Designing a nanobody against acyl carrier protein

The target is acyl carrier protein from Bacillota: MTKMIKSEQIVEIIEEVIGVKIDDYSMKPMSKGLDSLAILKLVTFFEDRFGIEIDDEDLTAENMSSVNAIINMVKKYDSEE

The starting nanobody, numbered sequentially along its chain: QVQLVESGGGLVQAGGSLRLSCVVSGSTSRIYIVGWYRQAPGKQRELVAAISSGGKTLYVDSVKGRFTISKDNAKKTVYLQMNSLKPEDTADYFCNLFQYLGEIRDVWGQGTQVTVSS

A model of the two together, with the target as the first chain:
């Protein structure tokens, strides 16, 4: 299993799910099509791609508020530290 | 090739229950979501409930507490248990499989009619 999660990998998955190219990581994905179904898709991709299990408690509006927020949430599951 | 076959629709009185089944034939990816959608005459198809390959579920507000989505991996079947049915639930119900196999693929079933009489 891959243990090193890179921001670029996270962003590529977000781009695929919402269908939007992301150049600015402060952008707000919920304003660009990240609805509840898209969040479910996104989490499913992250869990499979990175071999992690994302807690439902992390699926908050705050954690989904920007691309940077999503990156920070996913990187919490990186076991390198 | 993946195919979806819905069953379990029919005519039921308001307050009654129905259980819809979506049988998935063929091989799925590890990344998938099965969704139940419905479409009433003259309206757009709308999501009702979804379940991911990891078992996480999603419900729209209008069905929360009344409908339950579940899966049986051994039977490759996704269920929608519909309780406390209302005339407003009358629609064609469709199963959808979203999956990723190096590209995004959506597969739809043919639908099953649910009619709720008052």
């Amino acid at each position: 299993m891959t243990k090193m999660i890179k921001s670029e990998q996270i962003v590529e998955i977000i781009e695929e799910v919402i269908g939007v190219k992301i150049d600015d990581y402060s952008m707000k994905p919920m304003s660009k099509g990240l609805d509840s179904l898209a969040i479910l898709k996104l989490v499913t991709f992250f869990e499979d791609r990175f071999g992690i299990e994302i807690d439902d408690e992390d699926l908050t509006a705050e954690n989904m508020s920007s691309v940077n927020a999503i990156i920070n949430m996913v990187k919490k599951y990186d076991s390198e530290e | 090739q993946v195919q979806l076959v819905e069953s379990g629709g029919g005519l039921v009185q308001a307050g009654g229950s129905l259980r819809l089944s979506c049988v998935v034939s063929g091989s799925t990816s590890r990344i998938y979501i099965v969704g139940w959608y419905r479409q009433a005459p003259g309206k757009q198809r709308e999501l009702v409930a979804a379940i991911s390959s990891g078992g996480k579920t999603l419900y729209v507000d209008s069905v929360k507490g009344r409908f339950t989505i579940s899966k049986d991996n051994a039977k490759k079947t996704v269920y929608l248990q519909m309780n406390s049915l209302k005339p407003e639930d009358t629609a064609d119900y469709f199963c959808n499989l979203f999956q990723y196999l190096g590209e995004i693929r959506d597969v739809w079933g043919q639908g099953t009619q649910v009619t709720v009489s008052s």

None of these binders has been made or tested, so every structure and binding effect here is a prediction.

1. Binder Tyr100, in CDR3, rests against target Glu16 and Phe45. Is Y100R predicted to out-bind the starting design? No, it ties. Arginine keeps both contacts and adds a salt bridge to Glu16, which may be too exposed to water to help. The starting sequence remains the working design, the one to beat.

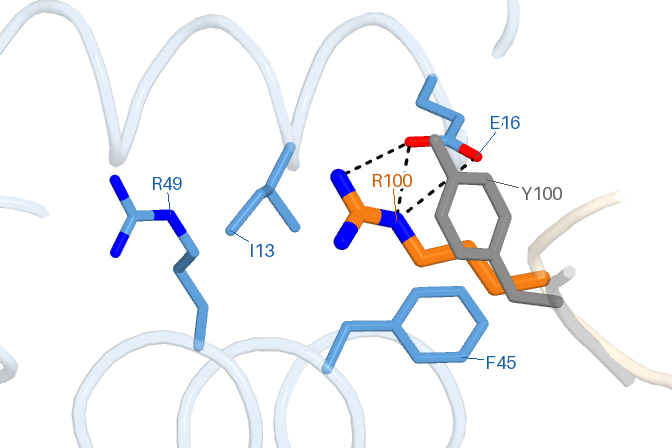
Y100R near target Glu16 and Phe45, with the old side chain gray, the new one orange and target residues blue. Throughout, dashed lines are the polar contacts of just the one model drawn; some don't hold up in repeat predictions, and the text doesn't count them.

2. In CDR2, binder Leu58 lies against target Ser36 and Leu37. Does L58V compromise predicted binding? Yes, it does. Valine touches Ser36 and Leu40 but misses Leu37, and binder Ile31 loses target Phe45. The shorter side chain probably fits this helical surface less well.

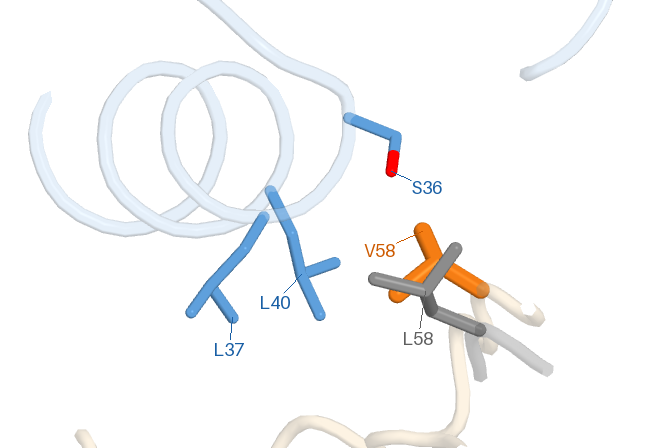
L58V beside target Ser36, Leu37 and Leu40.

3. Suppose binder Phe98, a CDR3 residue touching target Lys41, is changed by F98L. Would that be a predicted upgrade? No, a downgrade. Leucine meets target Phe45 instead, and contacts shift widely. Some form elsewhere, but losses that include binder Arg30's salt bridge to target Asp48 may outweigh them.

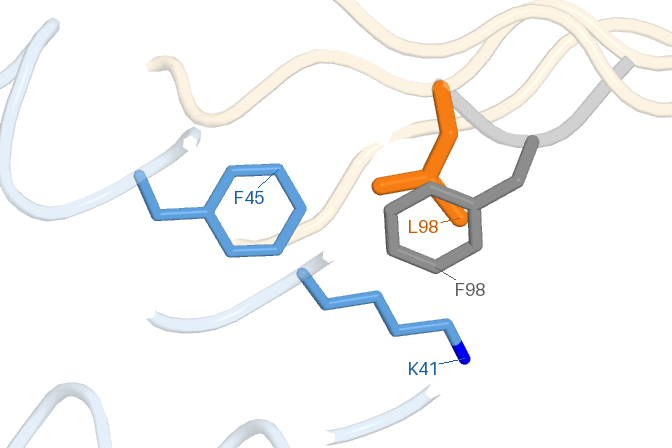
F98L with target Lys41 and Phe45.

4. Binder Arg30, in CDR1, forms a salt bridge with target Asp48. Can R30Y beat the working design? No, it is predicted to fall short. Tyrosine finds no lasting partner, and although binder Ile33 gains target Thr44, losing the charge pair is the likely cost.

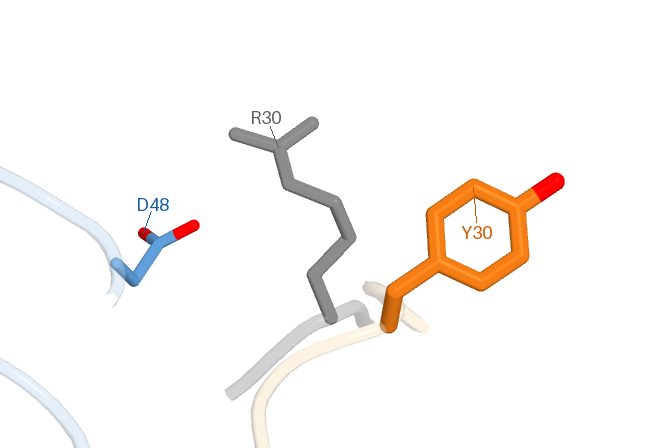
R30Y near target Asp48.

5. Binder Gln99, in CDR3, has no stable contact with the target. Does Q99E compromise binding? No, predicted binding is intact. Glutamate makes no stable contact either, so the added charge probably has little to act on. With no gain, the substitution is left behind.

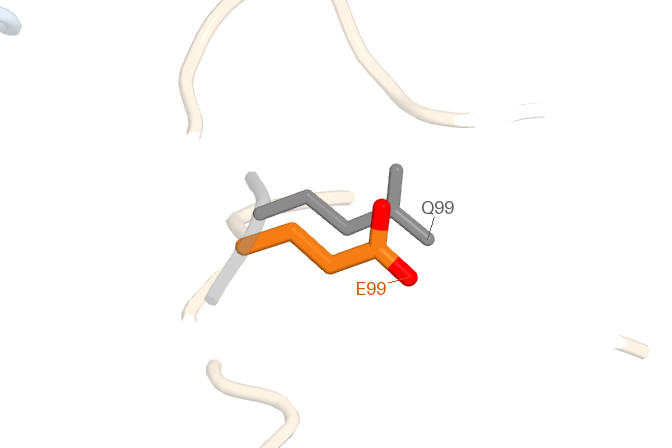
Q99E, with no target residue close enough to be drawn.

6. Binder Ile104, in CDR3, only grazes target Glu16. Would I104R be an upgrade? No, more of a wash in the prediction. Arginine hydrogen-bonds to the backbone of target Glu16 and Val17 and leans on Val17. These bonds may merely replace ones to water, and the working design stays unchanged.

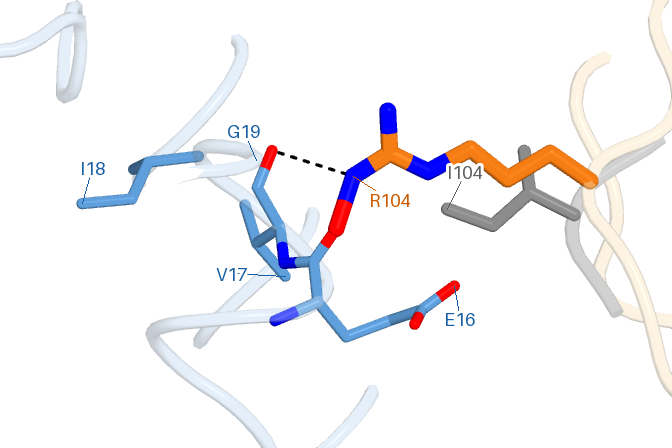
I104R beside target Glu16 and Val17.

7. Can L58S, replacing the binder leucine that touches target Ser36 and Leu37, out-bind the working design? No, it is predicted to bind less well. Serine hydrogen-bonds to Ser36, but that apparently cannot make up for the lost nonpolar contact with Leu37.

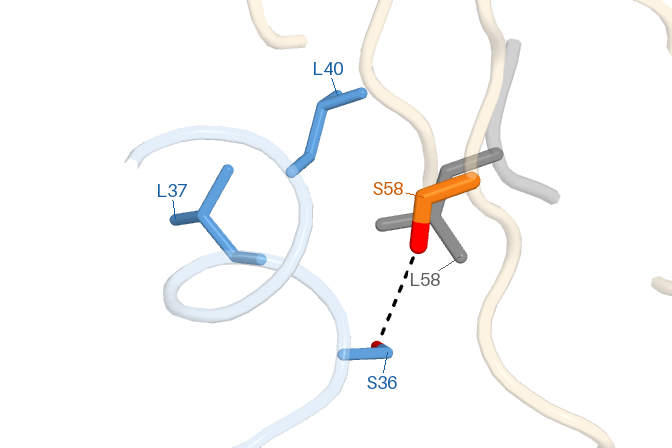
L58S with target Ser36, Leu37 and Leu40.

8. Does F98H, which changes the binder ring resting on target Lys41, compromise binding? Yes, predicted binding suffers. Histidine still touches Lys41, while binder Tyr100 loses target Glu16. The substitution may unsettle neighboring CDR3 residues, though the contacts give no firm explanation.

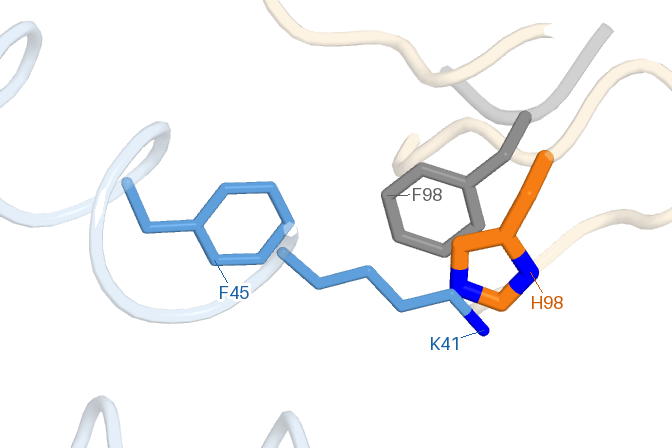
F98H near target Lys41 and Phe45.

9. Binder Lys56, in CDR2, lies against target Val43 and Leu59, forms salt bridges with Glu47 and Asp56, and hydrogen-bonds to the Ile54 backbone. Would K56G be an upgrade? No, a large predicted downgrade. No reliable bound arrangement emerges. Glycine has no side chain to supply these interactions, which suggests that the lysine anchors the complex.

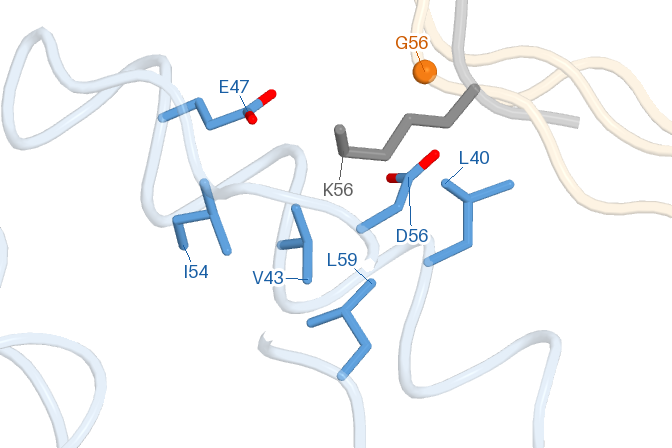
K56G amid target Val43, Glu47, Ile54, Asp56 and Leu59.

10. Can Y100L, replacing the binder tyrosine that meets target Glu16 and Phe45, out-bind the working design? Yes, the prediction says it can. Leucine settles against target Lys41 and Thr44, and binder Leu101 picks up Phe45. A compact nonpolar side chain probably nestles against this helical surface better than tyrosine or arginine. Y100L joins the working design.

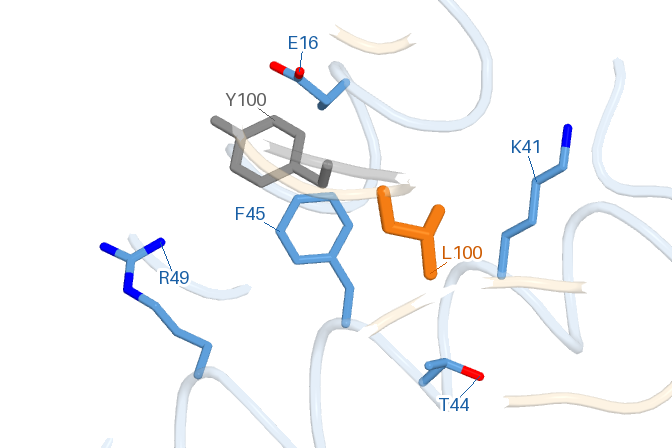
Y100L with target Glu16, Lys41, Thr44 and Phe45.

11. Binder Leu100 now rests on target Lys41 and Thr44. Does L100T compromise predicted binding? Yes, severely. Threonine touches only target Phe45, which binder Leu101 loses. It is probably too short and polar to cover the surface that leucine reaches, so leucine stays.

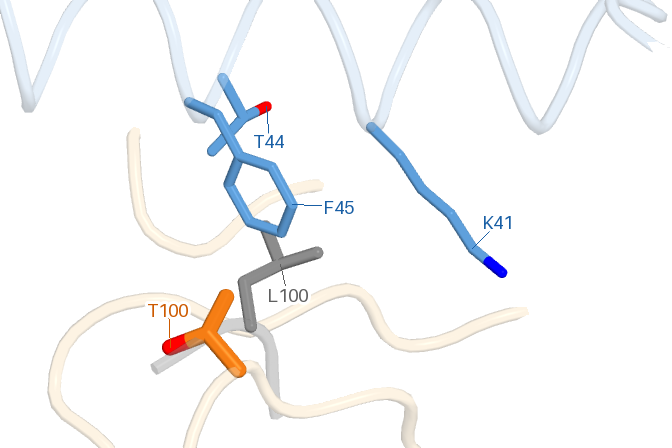
L100T beside target Lys41, Thr44 and Phe45.

12. Suppose L58R replaces the binder leucine lying against target Ser36 and Leu37. Would that be an upgrade? No, predicted binding falls sharply. The complex has no dependable modelled structure, so no new contacts can be described. A long, charged side chain probably suits this largely nonpolar spot poorly.

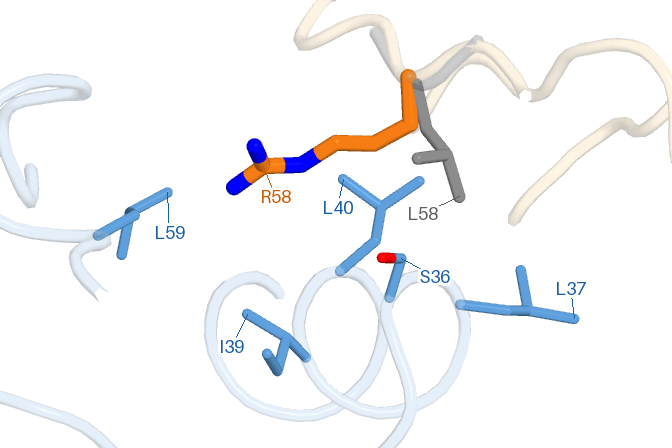
L58R laid onto the earlier design's pose, near target Ser36, Leu37 and Leu40.

13. Binder Ile33, in CDR1, sits against target Leu40 and Lys41. Is I33D predicted to out-bind the working design? No, it falls far short, and its placement on the target becomes uncertain. Aspartate might seem a partner for Lys41, but it likely sacrifices a close nonpolar fit against Leu40 and the lysine's hydrocarbon stem.

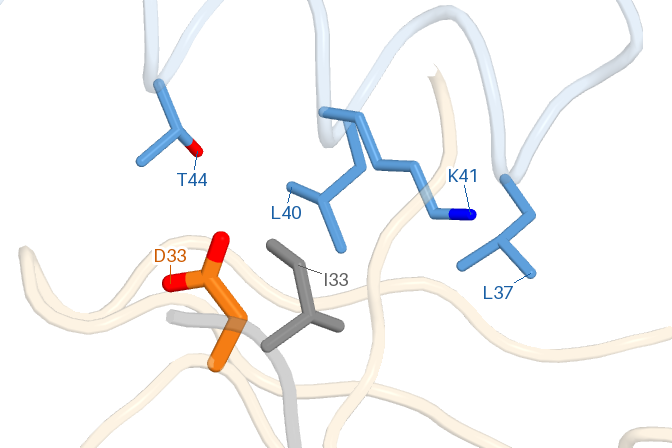
I33D laid onto the earlier design's pose, near target Leu40 and Lys41.

14. Binder Phe98 still touches target Lys41. Does F98S compromise predicted binding? It doesn't; it strengthens it. Serine makes no lasting target contact, but binder Leu100 takes over target Phe45 from binder Leu101. A small residue may give Leu100 room to settle, although the larger leucine and histidine were tried only alongside Tyr100. F98S joins Y100L in the working design.

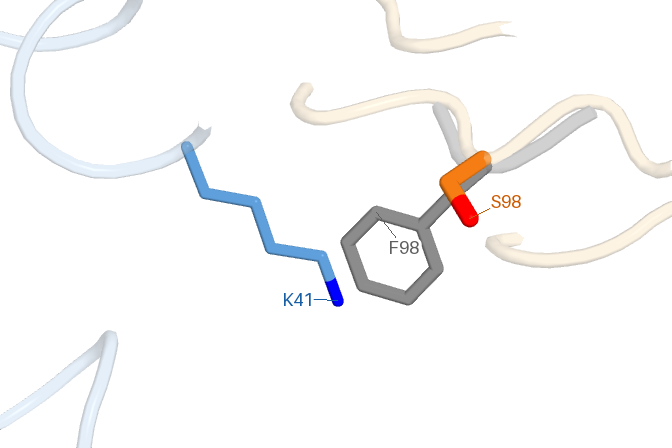
F98S near target Lys41.

15. Binder Arg30 lies against target Asp48 and forms a salt bridge with it. Would R30F be an upgrade? No, a steep predicted downgrade. Phenylalanine holds no stable contact, and binder Leu100 loses target Lys41 and Thr44. Binder Ile33 and Ile104 gain contacts, but as with tyrosine, the missing positive charge seems to matter more.

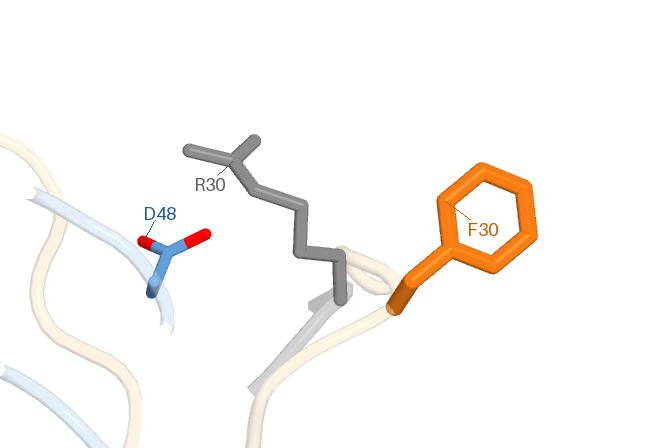
R30F near target Asp48.

16. Binder Leu58 still meets target Ser36 and Leu37. Can L58Q beat the working design? No, it trails far behind in the prediction. Glutamine touches Ser36 and Leu40 but misses Leu37, as valine did. Leucine's reach and nonpolar tip both appear to matter.

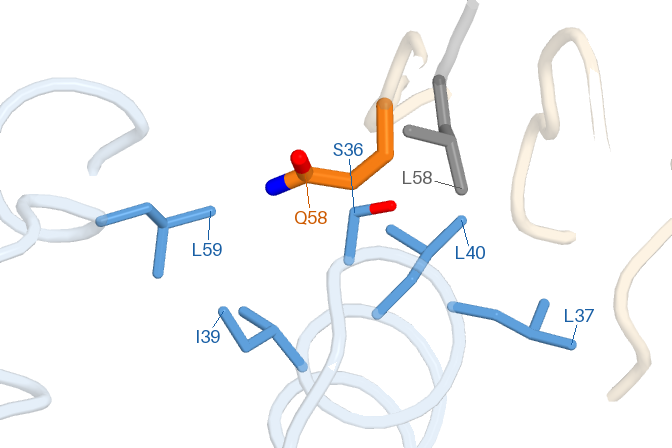
L58Q with target Ser36, Leu37 and Leu40.

17. Binder Leu101, in CDR3, now just brushes target Phe45 and Asp48. Does L101R compromise binding? Yes, predicted binding weakens. Arginine forms no lasting contact, even with Asp48 nearby. So little changes at the interface that the contacts leave this loss unexplained.

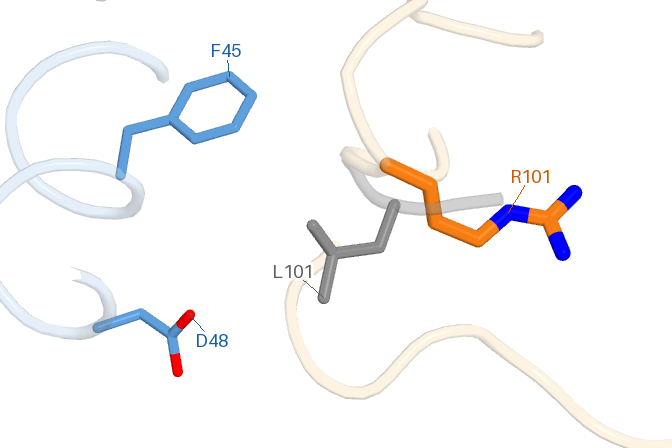
L101R near target Phe45 and Asp48.

18. Suppose I33M replaces the binder isoleucine resting on target Leu40 and Lys41. Would that be an upgrade? No, a major predicted downgrade. Methionine keeps both contacts, and binder Lys56 gains Leu40, so the contacts do not account for the drop. Isoleucine's rigid, branched shape may matter as well as its nonpolar character.

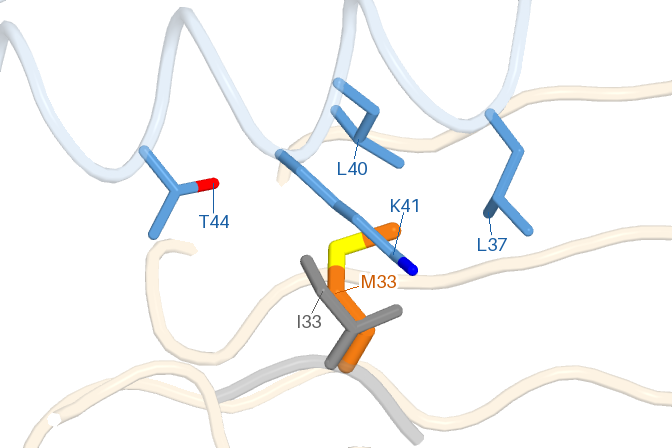
I33M beside target Leu40 and Lys41.

19. Binder Lys56 touches target Val43 and Leu59, pairs with Glu47 and Asp56, and bonds to the Ile54 backbone. Can K56Y out-bind the working design? No, it is predicted to be far weaker. Tyrosine lies against target Leu40, Glu47 and Asp56 without the salt bridges or backbone bond. Bulk apparently cannot replace positive charge in this acidic site.

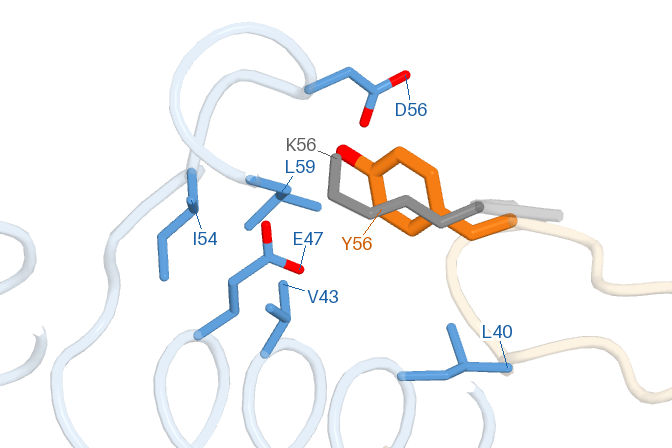
K56Y amid target Leu40, Glu47, Ile54 and Asp56.

The best design overall carries F98S/Y100L. It is predicted to bind far better than the starting nanobody, and its modelled interface is of moderate confidence.

Its sequence is: QVQLVESGGGLVQAGGSLRLSCVVSGSTSRIYIVGWYRQAPGKQRELVAAISSGGKTLYVDSVKGRFTISKDNAKKTVYLQMNSLKPEDTADYFCNLSQLLGEIRDVWGQGTQVTVSS

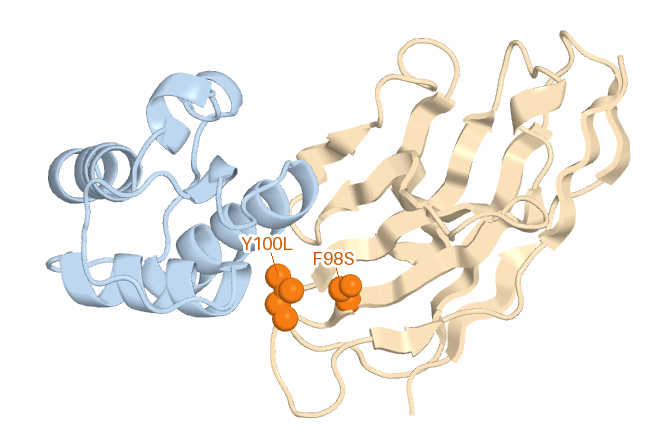
The whole final complex, with the target pale blue, the binder pale orange and the side chains that differ from the start shown as orange spheres.

The predictions favor a binder that covers the target's helical surface with well-fitted nonpolar side chains and meets its acidic residues with positive ones. For charge, they favor binder Lys56 against target Glu47 and Asp56, and binder Arg30 against target Asp48. For shape, they favor binder Leu58 on target Ser36 and Leu37, binder Ile33 on target Leu40 and Lys41, and binder Leu100 on target Lys41, Thr44 and Phe45, with a small serine at binder position 98. Binder Ile31 and Ser52 also touch the target, but neither was varied.

The predictions argue against removing either positive charge, shortening Leu58 or Leu100, putting polar residues at binder position 33 or 58, or placing arginine at 101. Even nonpolar methionine fares poorly at 33. New polar contacts around target Glu16 bring no predicted gain, so a substitution is best judged by how the whole interface fits afterward.